# Sequence changes in a minibinder against CheD

The target is the probable chemoreceptor glutamine deamidase CheD from *Paremcibacter congregatus*.

Target sequence (possibly one domain of the protein): MRGLVSERTHNVMEKRPGLKDRRRRIEAVEAKVGSTYFNQHFNATVHQVNQGGYCVLVQSEDMIMTTLGSCISVCVYDPLIRVGGMNHFLLPENKGAETKNDFSMRYGNNAMEYLINDILRCGGQRERLVLKAFGAGNVLKIKADIGAKNIEFLHQYVKAENLYLETCDLGGNYPRRVAFCPSTGKVFVRILRRTSDLNIVAQETKFRNRIEQETLGGEVELF

Starting binder sequence: MTEEQRRLLEMMERVIADLRAQVRRYEGPGNKELEEILDEAEEEVRAGPEGLFRAILGVMELFDKVEMVDAEIIRQFKEAYELFKRLYLD

The predicted pose of the binder on its target:
């Protein structure tokens, strides 16, 4: 933290929650970009974001990329000034006694708040922000539907904060790779399983059976 | 043809056109394999319900072959596919 309030705020900040504590929480949510590399497909520099992290870009043609299983990535940008970013998070399980201050909800709120606040600090305006969300697949094959909890959190957060969620691609049983360009608002997705996970064989069989019955003069309930 | 069936064909034509534009921009000029899949899908969209289903399969094949797909194209395709399932599979 630097800037306009350094000298007087420094003394006051020693009386507030410590600067170490605030810096620690930012680092816990903001994982450093895992790698930065040139991507020939997009002809652009890509910044990788890992679980628990986020990245904000200011008037840059660079892209932010992440790989999602059951985690969520929220892409946020201000289209007017071309500032935006992407996070990558998973709601942790609640541990210990149940309380009114749900640990999972606080973690999710922090993941969103850090991303959004950094965009605002770079000149973004809350009322202009556009959100797009991706991931939350049920890919871990465990009993709990972790993806469903992430989806529910997102919709509650968006509603409570009066944010504009323009589009989402959530759920399914497959991982995704997501690339976001904050300056244009464009998001690109790679589904990391083949289309066979869309039950194509079963759907093709149903379709052929339906058409065959229609061709025969069409009583669909014959069998 | 019902209005919903007409809308579905138009949605698929838009998906195919947008995919073609993306292929040309990001997958390199003259990608013959991808262009052939697009050509076949475009031809089959209006060749009756079985042709339409083959066009849907062609789009899914493209999704497997390209590096990444514009999320708006994916959203439009999923919307079209849900309508197809409702009209022809449910």
């Amino acid at each position: 933290m630097r800037g306009l309030v350094s000298e007087r705020t420094h003394n006051v900040m020693e009386k507030r929650p410590g600067l170490k504590d605030r810096r620690r929480r930012i680092e816990a949510v903001e994982a450093k970009v895992g790698s930065t590399y040139f991507n020939q497909h997009f002809n652009a520099t890509v910044h990788q974001v890992n679980q628990g992290g986020y990245c904000v870009l200011v008037q840059s043609e660079d892209m932010i990329m992440t790989t999602l299983g059951s985690c969520i990535s929220v892409c946020v940008y201000d289209p007017l000034i071309r500032v935006g970013g992407m996070n990558h998070f998973l709601l942790p399980e609640n541990k210990g006694a149940e309380t009114k201050n749900d640990f999972s909800m606080r973690y999710g709120n922090n993941a969103m708040e850090y991303l959004i606040n950094d965009i605002l600090r770079c000149g973004g305006q809350r009322e202009r922000l556009v959100l797009k969300a991706f991931g939350a697949g049920n890919v871990l094959k465990i009993k709990a539907d972790i993806g469903a909890k992430n989806i529910e959190f997102l919709h509650q957060y968006v509603k409570a904060e009066n944010l504009y969620l323009e589009t989402c691609d959530l759920g399914g049983n497959y991982p995704r790779r997501v690339a976001f360009c904050p300056s244009t608002g464009k998001v690109f997705v790679r589904i990391l399983r083949r289309t066979s996970d869309l039950n194509i064989v079963a759907q093709e069989t149903k379709f052929r059976n339906r058409i065959e019955q229609e061709t025969l003069g069409g009583e669909v309930e014959l069998f | 043809m019902t209005e919903e069936q007409r809308r579905l064909l138009e949605m698929m034509e838009r998906v195919i056109a947008d995919l073609r534009a993306q292929v040309r921009r990001y997958e390199g000029p003259g990608n013959k394999e991808l262009e052939e899949i697009l050509d076949e899908a475009e031809e089959e969209v209006r060749a009756g319900p079985e042709g339409l289903f083959r066009a849907i399969l062609g789009v899914m094949e493209l999704f497997d072959k390209v590096e990444m797909v514009d999320a708006e194209i994916i959203r439009q395709f999923k919307e079209a596919y849900e309508l197809f399932k409702r009209l022809y599979l449910d």

Every structure here, and every gain, loss or tie, is computed rather than measured.

## I56G

Ile56, in the binder's third helix, has no stable contact with CheD. Replacing it with glycine is predicted to strengthen binding. Gly56 makes no contact either, although binder Lys78 no longer lies near the like charge of target Arg176. Relief of that repulsion may help, but the link is indirect. I56G is carried forward.

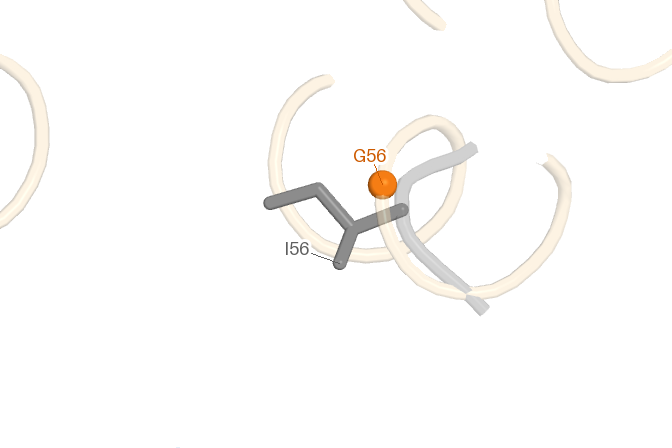
Binder change I56G, with the old side chain gray and the new residue orange; target residues, blue in these close-ups, are too distant to appear. Here and below, any dashes link polar atoms that lie close in one sampled model; only those that persist from model to model count as bonds in the text.

## M68R + A71K

Binder loop residue Met68 rests against target Phe42, Arg177, Val178, Ala179, Phe188, Val189 and Arg190. Ala71, in helix 4, touches target Phe134 and Val187 and forms a backbone hydrogen bond with the latter. The mutant scores far below the best design so far. It cannot be placed reliably on CheD, probably because long, charged side chains suit these largely nonpolar sites poorly. Either change could be responsible.

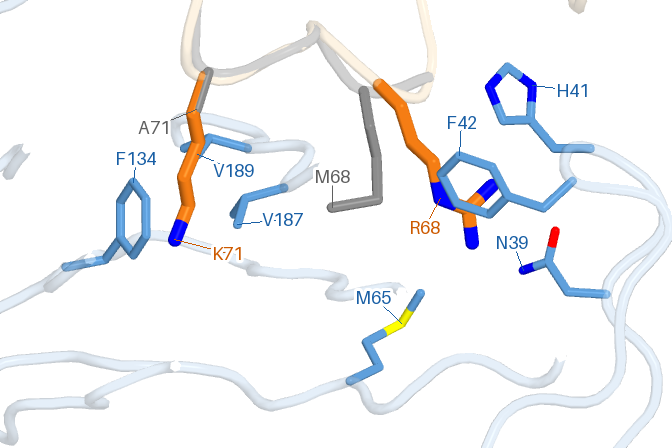
M68R + A71K laid onto the earlier design's pose, with target residues including Phe42, Phe134, Val187 and Val189.

## R75Q

Arg75, in the binder's fourth helix, only grazes target Thr167. Glutamine is predicted to be tolerated, with essentially no effect on binding. Gln75 brushes target Cys168 instead, suggesting that this peripheral position has little need for a positive charge. The binder keeps Arg75.

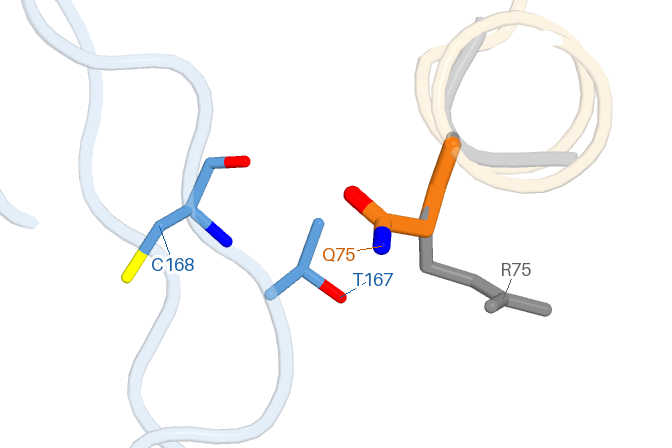
R75Q beside target Thr167 and Cys168.

## D64K + V69F

Binder Asp64, in helix 3, has a backbone hydrogen bond with target Arg190, while loop residue Val69 pairs its backbone with that of target Val189. Predicted affinity decreases sharply with lysine and phenylalanine in their places. Phe69 keeps its backbone bond, but the binder shifts and Lys64 merely skims target Arg193. Binder positions 64, 66 and 68 all lose their hold on Arg190. A positive charge near arginines or a bulky ring in the loop could each be disruptive.

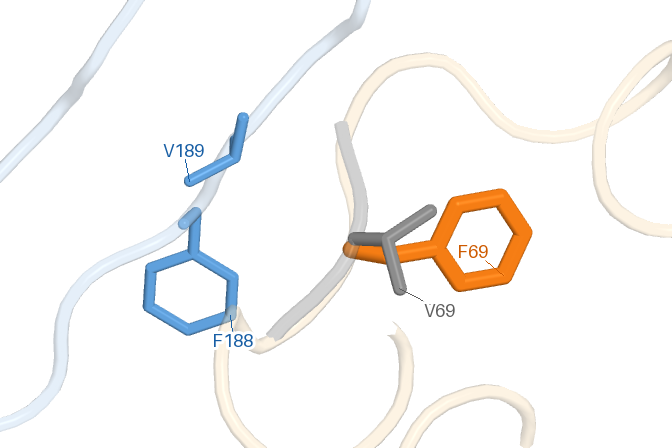
V69F beside target Phe188 and Val189.

## P49V + G58L

In the binder's third helix, Pro49 lightly touches target Phe207 and Gly58 has no lasting target contact. This mutant is predicted to bind worse. Yet Val49 now meets target Ile211, and binder Phe53, Leu87 and Tyr88 gain contacts with target Ile200, Arg210 and Phe207, respectively. These additions do not explain the decline, but they show that more contact need not mean a better design.

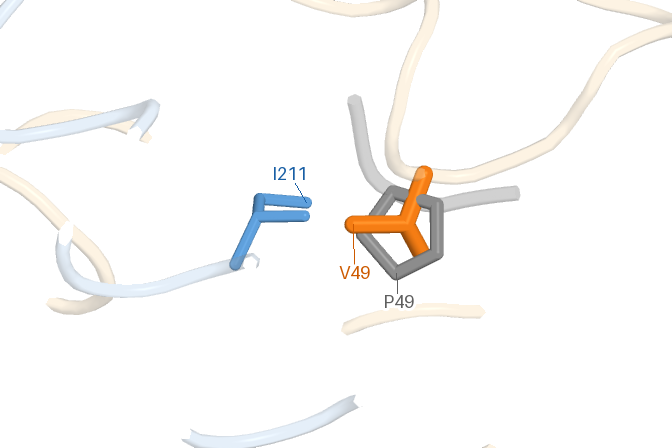
P49V beside target Ile211.

## V69I + F77I

Binder Val69 makes the backbone link to target Val189, whereas Phe77 in helix 4 has no consistent contact with CheD. With isoleucine at both positions, the mutant scores level with the best design so far. Ile69 preserves the link, although the binder moves and its Asp64 loses the bond to target Arg190. Isoleucine branches close to the backbone, as valine does, which may suit this strand-like pairing. Neither change is kept.

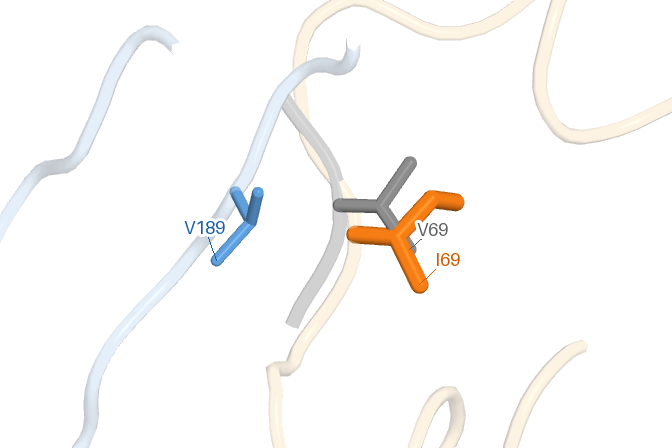
V69I beside target Val189.

## R75N

Asparagine now replaces binder Arg75 and its glancing contact with target Thr167. Predicted affinity is about unchanged. The binder shifts, and Asn75 lightly touches target Thr167 and Cys168. Like glutamine, this neutral amide seems to serve as well as arginine, but offers no reason to replace it.

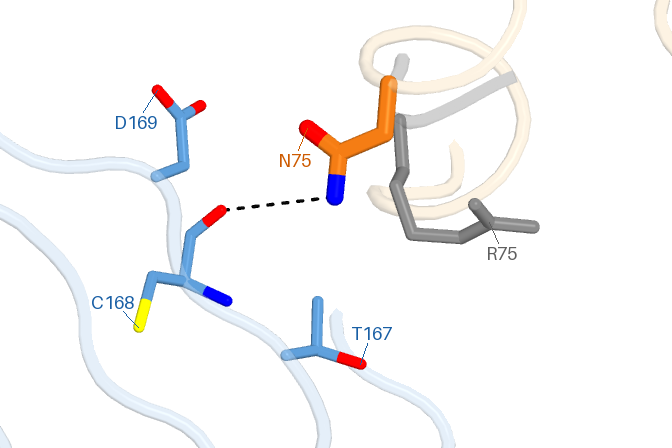
R75N near target Thr167, Cys168 and Asp169.

## D64N + E67S

Binder Asp64 bonds through its backbone to target Arg190, and loop residue Glu67 lies against target His41. Together, the changes are predicted to weaken binding. Both contacts survive, so they do not account for the result. One possibility is that removing two negative charges reduces attraction to this arginine-rich part of CheD.

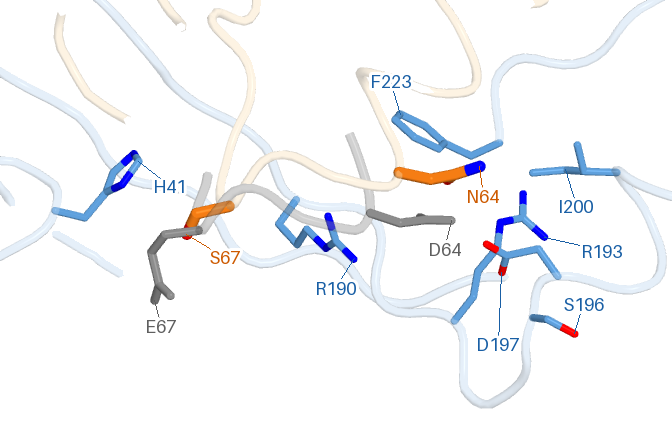
D64N + E67S among target residues including His41, Arg190 and Arg193.

## K85E

Lys85, in the binder's fourth helix, just reaches target Glu219. Reversing its charge is predicted to be damaging. Glu85 makes no sustained target contact, and binder Asp64 loses its bond to target Arg190. Repulsion from Glu219 is conceivable, although the original contact is slender evidence for it.

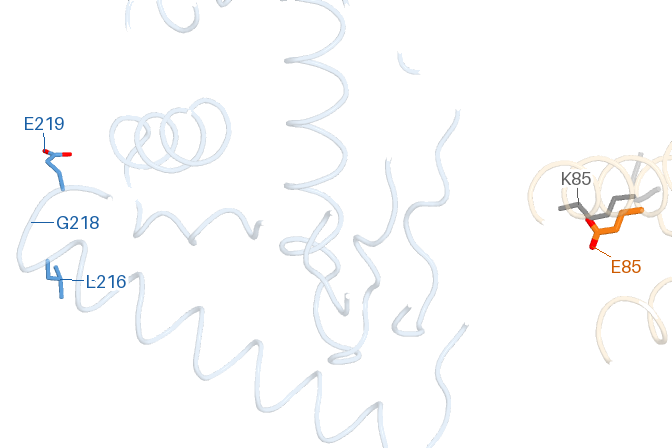
K85E near target Leu216, Gly218 and Glu219.

## D70G

Binder loop residue Asp70 forms a salt bridge with target Lys186 and lies against target Phe188. The glycine mutant is predicted to bind much worse. Gly70 only brushes target Val187 and Phe188, and binder Lys78 is again close to target Arg176. Losing the salt bridge and the packing probably explains much of the drop, and glycine may also loosen the loop.

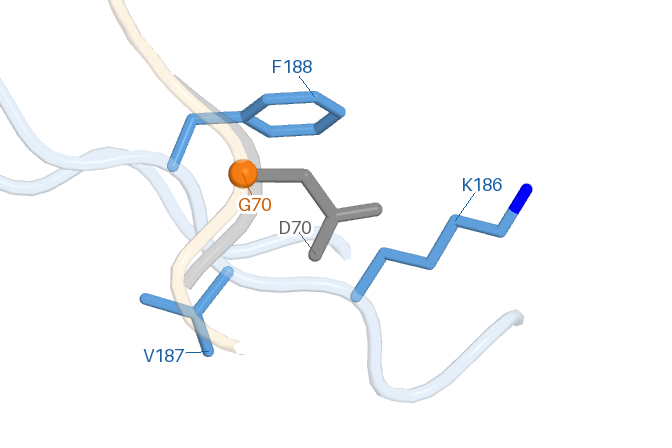
D70G beside target Lys186, Val187 and Phe188.

## K85R

Here binder Lys85, in faint contact with target Glu219, becomes arginine. The change is predicted to be neutral and is not retained. Arg85 grazes target Gln203, and the bond from binder Asp64 to target Arg190 disappears. Since K85E loses the same bond, the charge at position 85 is the likelier difference between the two mutants.

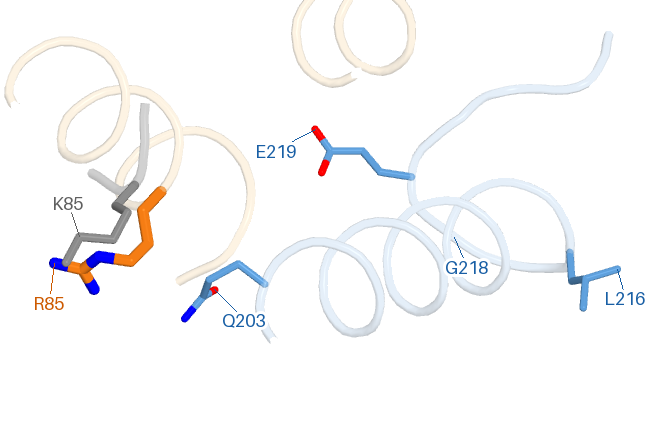
K85R near target Gln203, Leu216, Gly218 and Glu219.

## K78I

Lys78, on the binder's fourth helix, forms a salt bridge with target Asp169. Isoleucine causes a large decrease in predicted affinity. Ile78 has no stable target contact, as might be expected of a shorter, uncharged side chain facing a carboxylate. This single change suggests that the salt bridge is an important anchor.

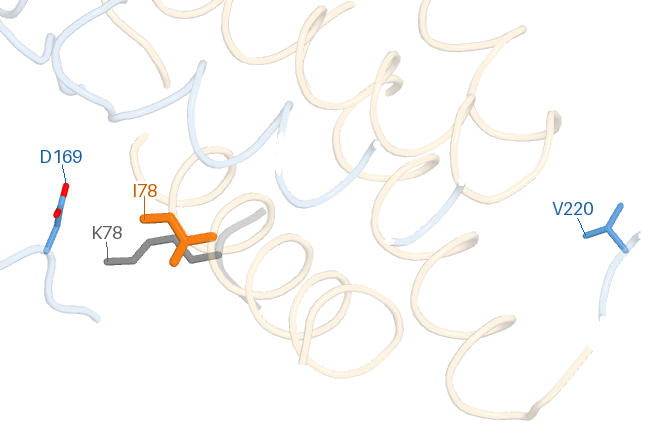
K78I near target Asp169 and Val220.

## E36R

Glu36, in the binder's second helix, makes no regular contact with CheD. The arginine mutant scores above the best design so far. Arg36 also stays clear of the target, and binder Asp64 loses its bond to target Arg190, so the contacts leave the gain unexplained. Altered charge balance within this acidic helix is one possibility. E36R is carried forward alongside I56G.

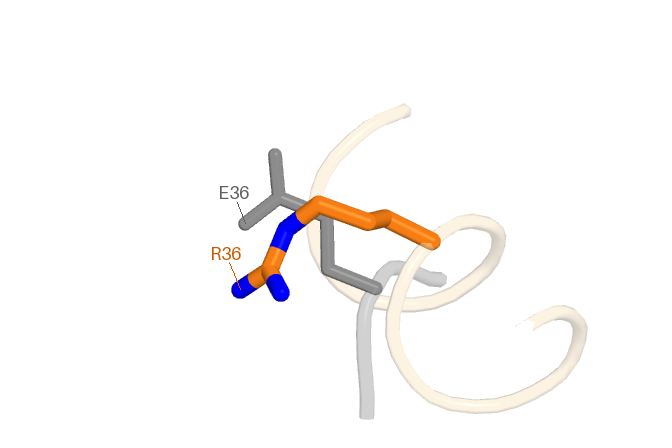
E36R, with no target residue near enough to draw.

## M68S

Binder Met68 spans target Phe42, Arg177 to Ala179, and Phe188 to Arg190. Serine at this position is predicted to weaken binding. In a shifted pose, Ser68 hydrogen-bonds to target His41 and retains only Phe42 from the old patch. Binder Gln22 gains contact with target Phe188, and binder Glu67 forms a salt bridge with target Arg177. These gains apparently cannot replace methionine's broad nonpolar packing, a reading that also fits M68R + A71K.

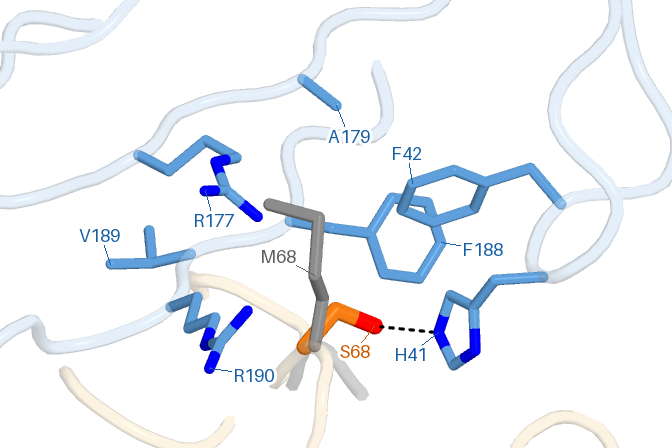
M68S among target residues including His41, Phe42, Arg177 and Phe188.

## F53L

Phe53, in the binder's third helix, leans on target Glu204 and Phe207. Leucine is predicted to be tolerated, leaving binding about the same. Leu53 holds neither contact, which suggests that this aromatic packing contributes little. The binder keeps Phe53.

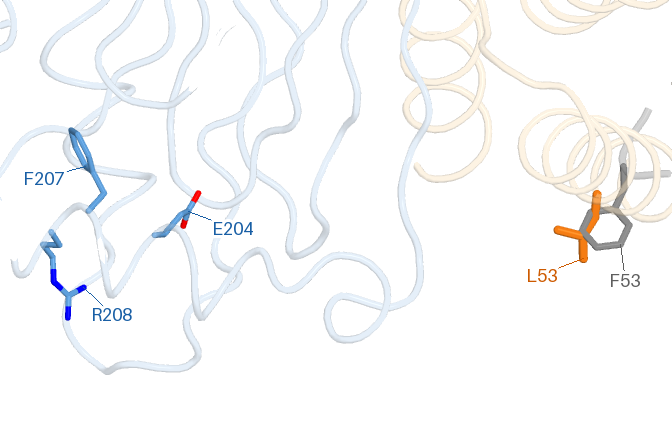
F53L near target Glu204, Phe207 and Arg208.

## Y26F + V69A

Tyr26, in the binder's first helix, sits against target His41, Phe42 and Phe188, while binder Val69 pairs with the backbone of target Val189. The pair of changes is predicted to be severely damaging. Phe26 keeps the packing and Ala69 keeps the backbone bond, so no lost contact explains the fall. The missing tyrosine hydroxyl could matter, as could weaker support for the loop from alanine, but their effects cannot be separated.

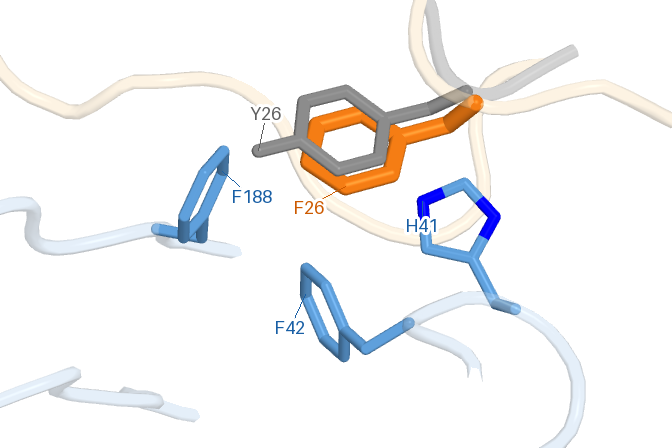
Y26F beside target His41, Phe42 and Phe188.

## K85E with Arg36 present

In the binder carrying E36R, Lys85 has no persistent target contact. Changing it to glutamate again decreases predicted affinity. Glu85 makes no contact either, while binder Glu27 gains one with target His41 and binder Asp64 recovers its bond to target Arg190. Loss of that bond therefore cannot be a general explanation for K85E. A longer-range charge effect, or one within the binder, would fit both glutamate results and the tolerance of arginine.

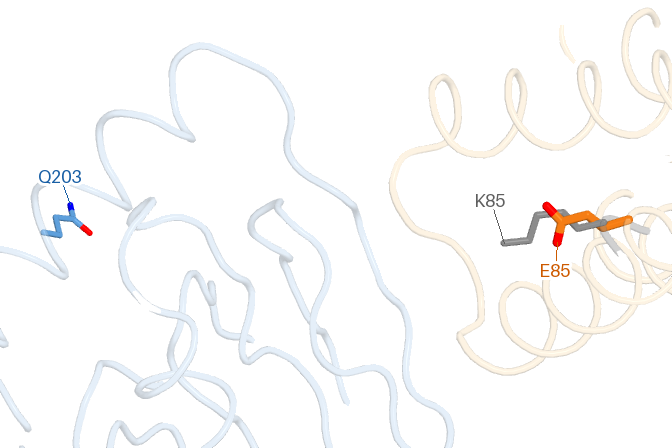
K85E near target Gln203.

## F84Y + L89G

Binder Phe84, in helix 4, and Leu89, in the terminal loop, both lie against target Phe207. Leu89 also has a backbone hydrogen bond with target Lys206. The combination is predicted to be advantageous. The binder settles into a different pose, in which neither Tyr84 nor Gly89 maintains a target contact. As with F53L, packing on Phe207 appears dispensable. Releasing it may let the main interface sit better, though neither change can be credited alone. Both are kept.

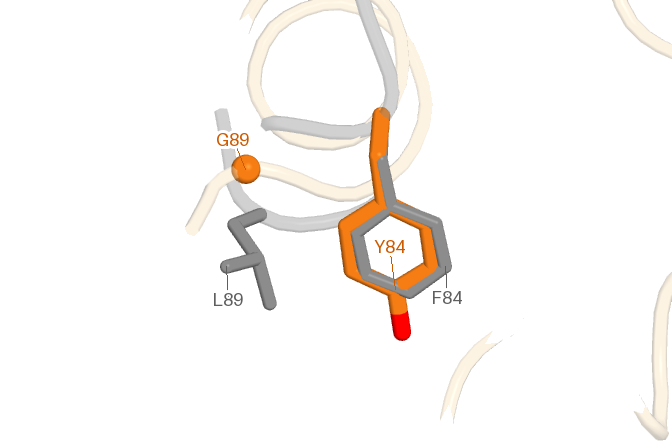
F84Y + L89G, with the old binder laid onto the new pose and no target residue close enough to draw.

## What the predictions favor against CheD

The best design overall carries E36R + I56G + F84Y + L89G. It scores far above the starting binder and has a confidently modelled interface, although none of its changed residues makes a steady target contact.

Final binder sequence: MTEEQRRLLEMMERVIADLRAQVRRYEGPGNKELERILDEAEEEVRAGPEGLFRAGLGVMELFDKVEMVDAEIIRQFKEAYELYKRLYGD

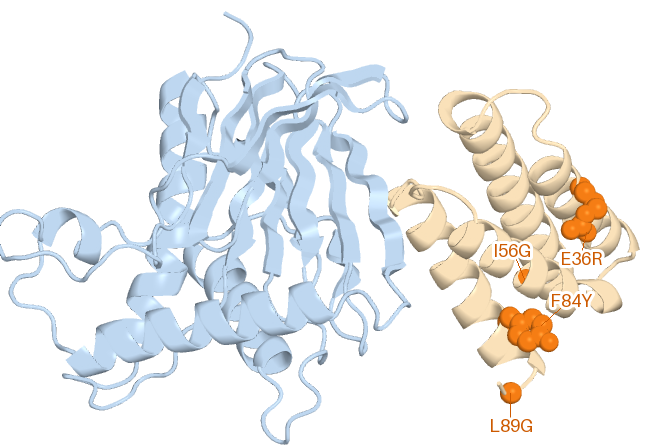
The whole final complex, with CheD pale blue, the binder pale orange and side chains that differ from the start as orange spheres.

The predictions favor a binder whose loop and following helix run along the target strand from Lys186 to Arg190, with backbone bonds from binder Val66, Val69 and Ala71. Position 68 is best served by a long nonpolar side chain, methionine here, covering that strand and target Phe42 and Arg177 to Ala179. Charges flank this core: an acid at binder position 70 for target Lys186, and a base at 78 for target Asp169. Binder Asp64 also pairs with target Arg193 in the final model.

Other preferences are less certain because they rest on combined changes. These are a small residue at binder position 71, valine or isoleucine at 69, acids at 64 and 67, and tyrosine at 26 against target His41, Phe42 and Phe188. Binder position 75 accepts neutral amides, and 85 does better with a positive charge than a negative one.

The models argue against small or charged replacements for Met68, against removing the salt bridges at positions 70 and 78, and against pursuing extra contact around target Phe207 for its own sake.